# Side-chain swaps in a minibinder against YajC

The target was YajC from Flavobacteriales, a subunit of the Sec translocon accessory complex, and the sequence used may cover only one domain. The site comprised a lysine-rich helix, neighbouring strands and a stretch near the C-terminus.

Target sequence: MIRPQAKKQKKEKKFQNELNKGTKVVTHSGMHGKISEVNDTTCVIDTGSGKVVFEKNAISAELSLARTPVVDKKQ

Starting binder, 84 residues: SSPAAIARVAAATRRLSKEVKRIAREFPNEAEAKIKELFKNVGDGVTAEMLDYDSDIVVGTLTDEDGDTYFMLVDLDEPDDDDQ

Predicted complex (target, then binder):
């Protein structure tokens, strides 16, 4: 349905606008790391093996939220 | 983070999501302030912070006892029945 997809895009935009240093994130390609810097259109992700600059839209809100083990799962 | 720290963040996230939705429903004119205070009082070795309050989305973070921080998002238009 159109409503779930539009809401997903709104959630992604909110996520990108609220990226903070220290937050664990996952890129759309599946790369895990922590935000070490946030700039206007880019951020720096610390992968544990080095820091890599990413566009903010390369970070997946959905995958980053899924790293919370409590994701409200139905029985 | 340790399994225990992850479990506490998970439980805190579920509790916060339910309370955020309740406050937005019951106190719509005061919701942002009350939710901000809610995030300050999480407990159980977990700290949290509200980052943004939109009319239909609340964004925050939780930090576990091992110092790892996780992004949290609550969709105020989703009903609570999914957490049963």
């Amino acid at each position: 349905m159109i409503r779930p997809q539009a809401k997903k895009q709104k959630k992604e935009k909110k996520f990108q606008n609220e990226l903070n240093k220290g937050t664990k994130v996952v890129t759309h390609s599946g790369m895990h790391g922590k935000i070490s810097e946030v700039n206007d259109t880019t951020c720096v992700i610390d992968t544990g093996s080095g820091k890599v600059v990413f566009e903010k839209n390369a970070i997946s809100a959905e995958l980053s939220l899924a790293r919370t083990p409590v994701v409200d799962k139905k029985q | 983070s340790s399994p225990a720290a992850i479990a506490r963040v998970a439980a805190a996230t579920r509790r916060l999501s339910k309370e955020v939705k309740r406050i937005a429903r019951e106190f719509p004119n005061e919701a942002e302030a009350k939710i901000k205070e809610l995030f300050k009082n999480v407990g159980d070795g977990v700290t949290a912070e509200m980052l943004d309050y939109d009319s239909d989305i609340v964004v925050g973070t939780l930090t576990d006892e091992d110092g790892d921080t996780y992004f949290m998002l609550v969709d105020l238009d989703e009903p609570d029945d999914d957490d049963q």

All structures and binding outcomes here were computed, and none was measured experimentally.

## Step 1: Tryptophan for Arg14, methionine for Asp54

The binder received tryptophan in place of Arg14, which had no steady target contact, and methionine in place of Asp54, a loop residue salt-bridged to target Lys10 and Lys14. The predicted verdict for binding was impairment, and the starting design stayed.

The variant could not be placed reliably on the target. Losing a carboxylate beside the lysines was a plausible cause, though the swaps were not separated.

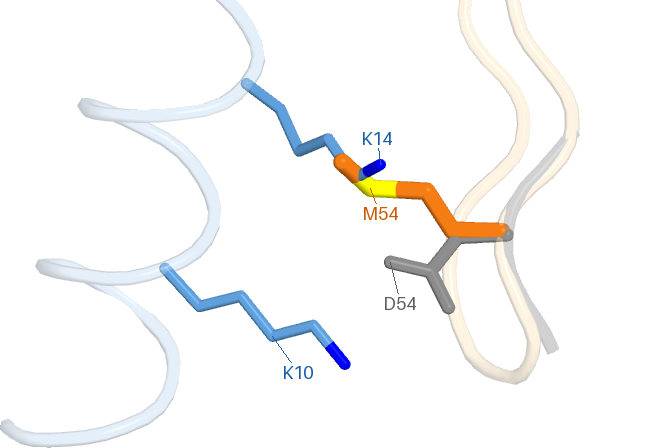
Methionine (orange) in place of binder Asp54 (gray), overlaid on the earlier design's pose, with target Lys10 and Lys14 in blue. Here and below, any dashes link polar atoms that lie close in one sampled model; some don't hold up in repeat predictions, and the text doesn't count them.

## Step 2: Isoleucine for Phe71

Isoleucine went in place of Phe71, which lay on the binder's third strand against target Phe15 and Leu65. The swap was predicted to favor binding, and the variant became the best design so far.

Ile71 kept those partners and added target Glu18, Leu19 and Thr23, while binder Thr69 gained a backbone hydrogen bond to target Gly22. The smaller, β-branched side chain probably let the strand settle closer.

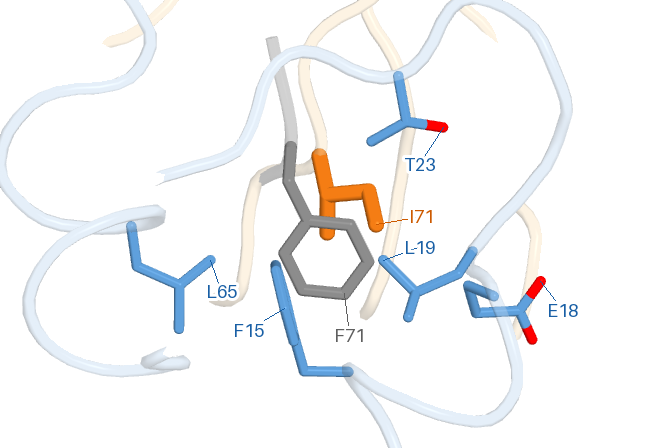
Isoleucine in place of binder Phe71, with target Phe15, Glu18, Leu19, Thr23 and Leu65.

## Step 3: Tryptophan for Asp54

Tryptophan in place of binder Asp54 removed the acid paired with target Lys10 and Lys14. Binding was predicted to be far looser than in the best design so far, and the swap was dropped.

No trustworthy binding geometry emerged. This lone swap suggested that a bulky, neutral ring was a poor substitute for negative charge beside these lysines.

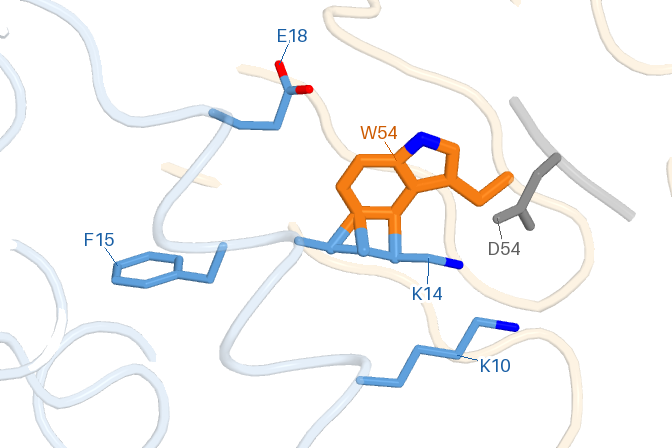
Tryptophan in place of binder Asp54, with target Lys10, Lys14, Phe15 and Glu18.

## Step 4: Glutamate for Ile6, asparagine for Asp52

The binder took glutamate in place of Ile6, a first-helix residue grazing target Pro69, and asparagine in place of Asp52, a first-strand residue salt-bridged to target Lys14. The modelled interaction was strengthened, and both swaps were kept.

Glu6 brushed target Arg67, and Asn52 hydrogen-bonded to Lys14. Some packing on target Lys7 and Lys11 was lost, so the contacts offered no clear explanation, and neither swap could be credited alone.

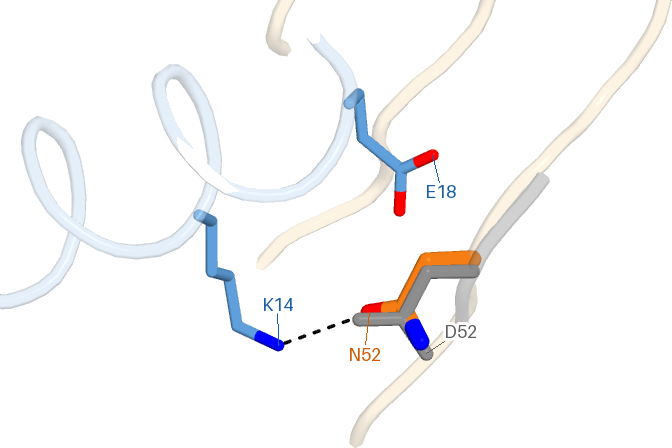
Asparagine in place of binder Asp52, with target Lys14 and Glu18.

## Step 5: Lysine for Leu51

On the binder's first strand, lysine went in place of Leu51, which rested against target Glu18. This left the binder with tighter predicted binding, and the lysine was carried forward.

Lys51 lay against the same glutamate. A positive charge near that acid may have helped, although no salt bridge appeared.

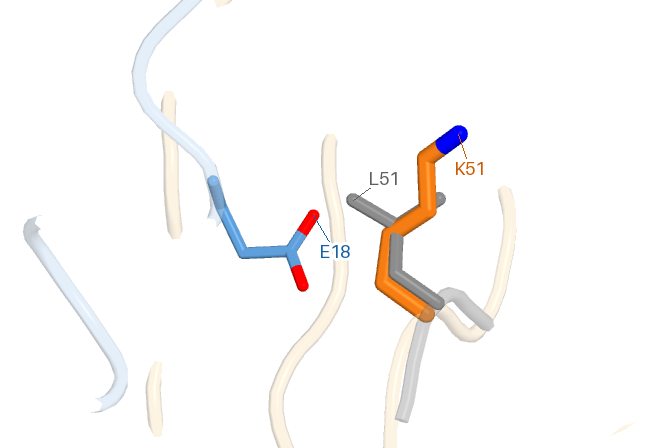
Lysine in place of binder Leu51, with target Glu18.

## Step 6: Lysine for Thr47, aspartate for Asn52

The same strand received lysine in place of Thr47, which lacked a steady target partner, and aspartate in place of Asn52, which hydrogen-bonded to target Lys14. The computed verdict was essentially no change, and neither was kept.

Lys47 found no partner either, while Asp52 restored the salt bridge to Lys14. In this pairing, the bridge showed no advantage over the hydrogen bond.

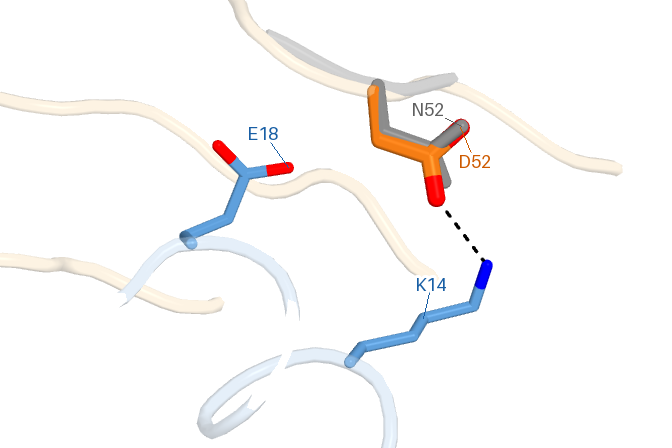
Aspartate in place of binder Asn52, with target Lys14 and Glu18.

## Step 7: Aspartate for Arg14

Aspartate in place of Arg14 reversed a charge on the binder's first helix, where the arginine skimmed target Pro69. The swap was about neutral for predicted binding and was set aside.

Asp14 only grazed target Arg67, probably too peripheral a contact for charge to matter.

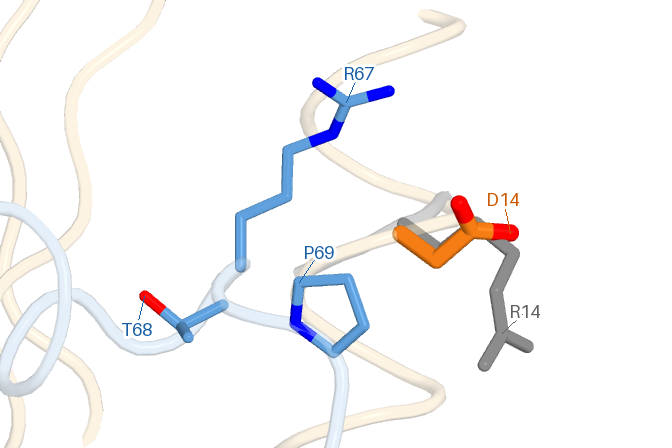
Aspartate in place of binder Arg14, with target Arg67, Thr68 and Pro69.

## Step 8: Serine for Asn52

Serine in place of binder Asn52 shortened the side chain that hydrogen-bonded to target Lys14. Predicted binding was hard to distinguish from that of the best design so far, which kept asparagine.

Ser52 scarcely reached the lysine, suggesting that the hydrogen bond contributed little.

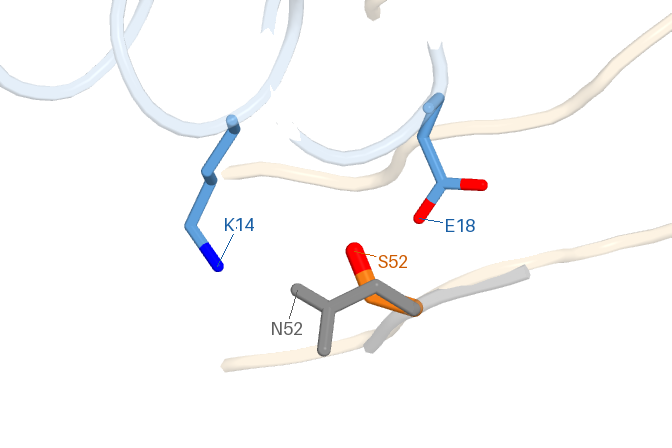
Serine in place of binder Asn52, with target Lys14 and Glu18.

## Step 9: Serine for Ala10, phenylalanine for Ile71

Serine went in place of binder Ala10, which lightly touched target Arg67 and Pro69, and phenylalanine in place of Ile71, which nestled among target Phe15, Glu18, Leu19, Thr23 and Leu65. The modelled interaction was greatly weakened, and the pair was discarded.

Ser10 had no steady contact. Phe71 retained the backbone hydrogen bond to target Ala66, but its packing shrank to Phe15 and Leu65. Given step 2, the ring was the likelier cause, though serine may have contributed.

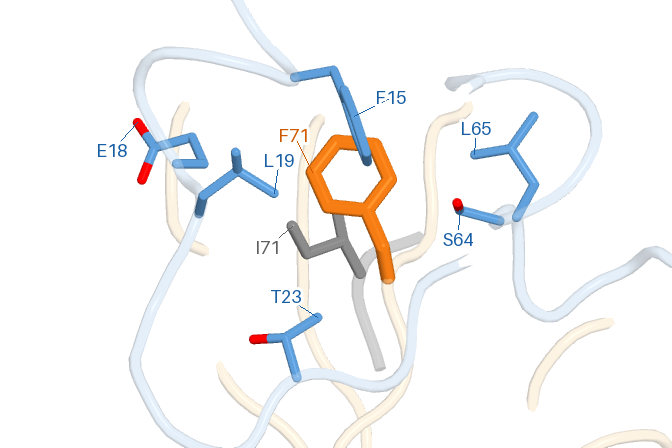
Phenylalanine in place of binder Ile71, with target Phe15, Glu18, Leu19, Thr23, Ser64 and Leu65.

## Step 10: Histidine for Arg14

Histidine was tried in place of binder Arg14, at the edge of target Pro69. It left the binder predicted to hold about as tightly, and arginine stayed.

His14 leaned on target Thr68, an outlying contact that apparently added little.

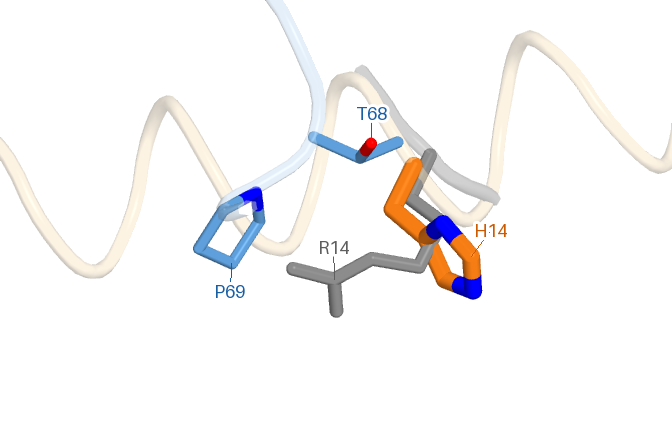
Histidine in place of binder Arg14, with target Thr68 and Pro69.

## Step 11: Lysine for Asp75

On the binder's third strand, lysine went in place of Asp75, which formed salt bridges with target Lys7 and Lys11 and lay against the latter. The predicted verdict was severe impairment, and the swap was rejected.

The complex was too uncertain for contacts to be read. Repulsion between the new lysine and the target's lysines was the likely reason.

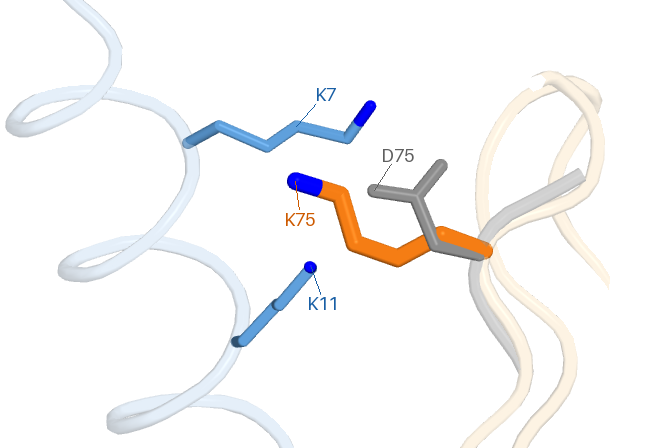
Lysine in place of binder Asp75, overlaid on the earlier design's pose, with target Lys7 and Lys11.

## Step 12: Alanine for Leu73

Alanine in place of binder Leu73 trimmed a third-strand side chain lying against target Lys11 and Leu65. The swap was computed to be unfavorable for binding, so leucine remained.

Ala73 still touched both, but binder Asp75 lost its packing and salt bridge with target Lys11, and binder Asp56 lost its bridge to target Lys7. Leucine's bulk may have kept these charged partners aligned.

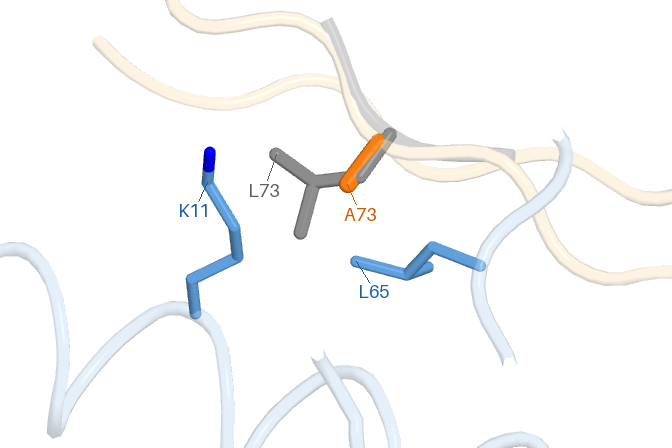
Alanine in place of binder Leu73, with target Lys11 and Leu65.

## Step 13: Glycine for Asp75

Glycine in place of binder Asp75 removed the side chain bridging target Lys7 and Lys11. Predicted binding was looser than in the best design so far, which stood.

Gly75 made only glancing contact with Lys7, which gained a salt bridge from binder Glu78. That compensation, and the absence of added positive charge, might explain why glycine cost less than lysine had.

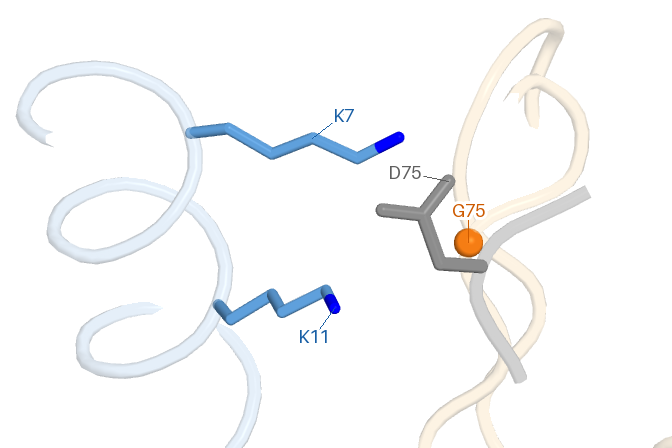
Glycine in place of binder Asp75, with target Lys7 and Lys11.

## Step 14: Leucine for Glu6, lysine for Thr69

The binder took leucine in place of Glu6, by now salt-bridged to target Lys24, and lysine in place of Thr69, whose backbone paired with target Gly22 and Lys24. The modelled interaction was roughly preserved, and neither swap was adopted.

Leu6 made no steady contact, while Lys69 kept the backbone bonds and rested on Gly22. The Glu6 bridge seemed dispensable, unless the swaps offset each other.

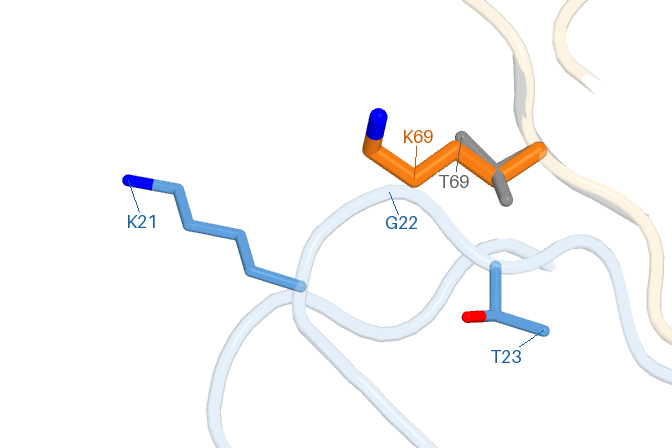
Lysine in place of binder Thr69, with target Lys21, Gly22 and Thr23.

## Step 15: Tyrosine for Thr13, isoleucine for Thr69

Tyrosine went in place of binder Thr13, a helix residue against target Ala66 and Arg67, and isoleucine in place of Thr69, the backbone partner of target Gly22 and Lys24. The pair left expected binding about as tight and was not retained.

Tyr13 merely brushed target Leu65 and Thr68, and binder Ile71 lost its backbone bond to Ala66. Ile69 sat against Gly22 and maintained the strand pairing, which perhaps mattered more.

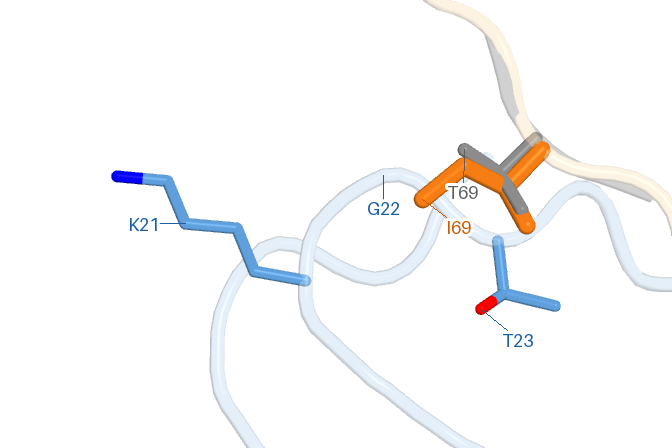
Isoleucine in place of binder Thr69, with target Lys21, Gly22 and Thr23.

## Step 16: Lysine for Arg15

Lysine in place of binder Arg15 altered a helix position without steady target contact. The predicted verdict was no appreciable change, and arginine was retained.

Lys15 likewise stayed off the target and kept the same charge, which probably explained the result.

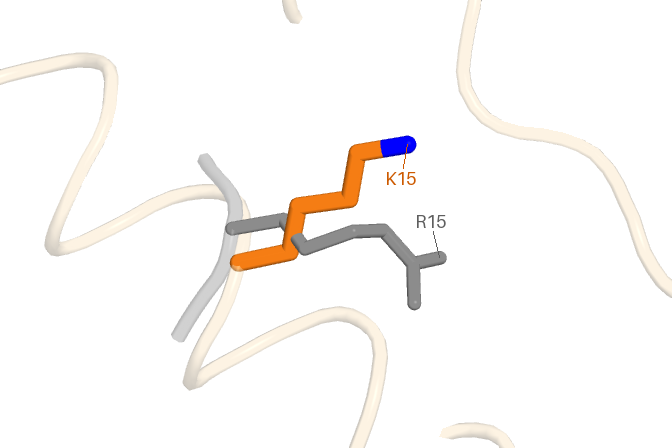
Lysine in place of binder Arg15, with no target residue near enough to draw.

## Step 17: Aspartate for Arg14, serine for Thr69

The binder received aspartate in place of Arg14, which grazed target Pro69, and serine in place of Thr69, backbone-bonded to target Gly22 and Lys24. Together they were about neutral for predicted binding and were not carried forward.

Asp14 had no stable partner. Ser69 kept the pairing and added hydrogen bonds to the backbone of target Gly22 and Thr23, which may simply have replaced bonds to water.

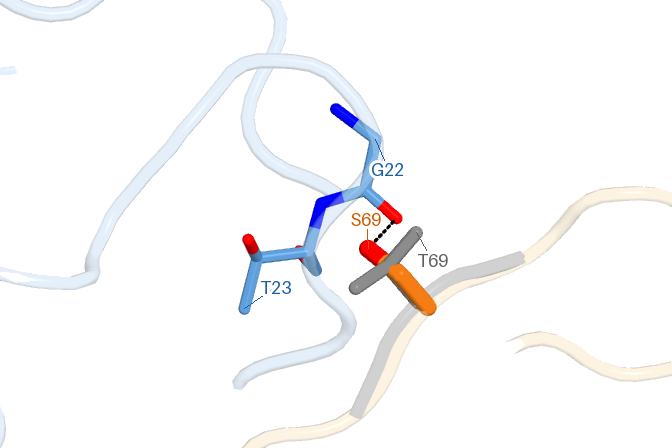
Serine in place of binder Thr69, with target Gly22 and Thr23.

## The best design and what YajC wants

The best design came from step 5 and carried Glu6, Lys51, Asn52 and Ile71. Its predicted binding was far better than the start's, with a confidently modelled interface.

Final sequence: SSPAAEARVAAATRRLSKEVKRIAREFPNEAEAKIKELFKNVGDGVTAEMKNYDSDIVVGTLTDEDGDTYIMLVDLDEPDDDDQ

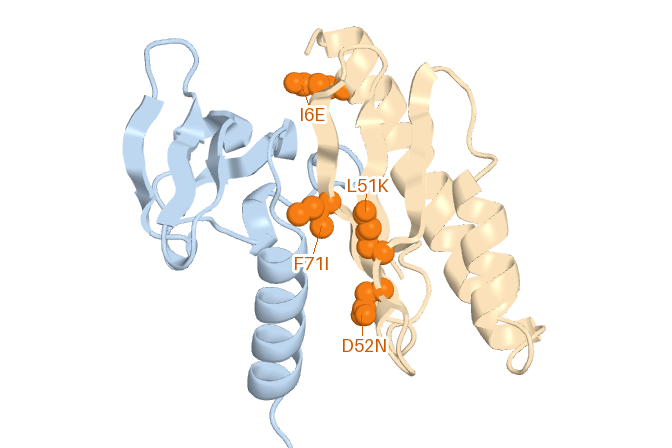
The whole final complex, with the target pale blue, the binder pale orange and the side chains that differ from the start as orange spheres.

The predictions favored a third strand with isoleucine at binder position 71, against target Phe15, Leu19 and Leu65, and leucine at 73, against target Lys11 and Leu65. Binder position 69 paired through its backbone and tolerated varied side chains, while lysine was preferred to leucine at 51, beside target Glu18. Binder positions 14, 15 and 52 appeared permissive.

They also favored acids facing the target's lysine-rich helix, notably binder Asp54 and Asp75. Binder Asp56, Asp77 and Glu78 bridged to that helix too, and Asp68 to target Lys24 and Lys34, though none of these was varied. The binder changes to avoid, by these predictions, were phenylalanine at 71, alanine at 73, a large hydrophobic residue at 54, and removal or especially reversal of the charge at 75.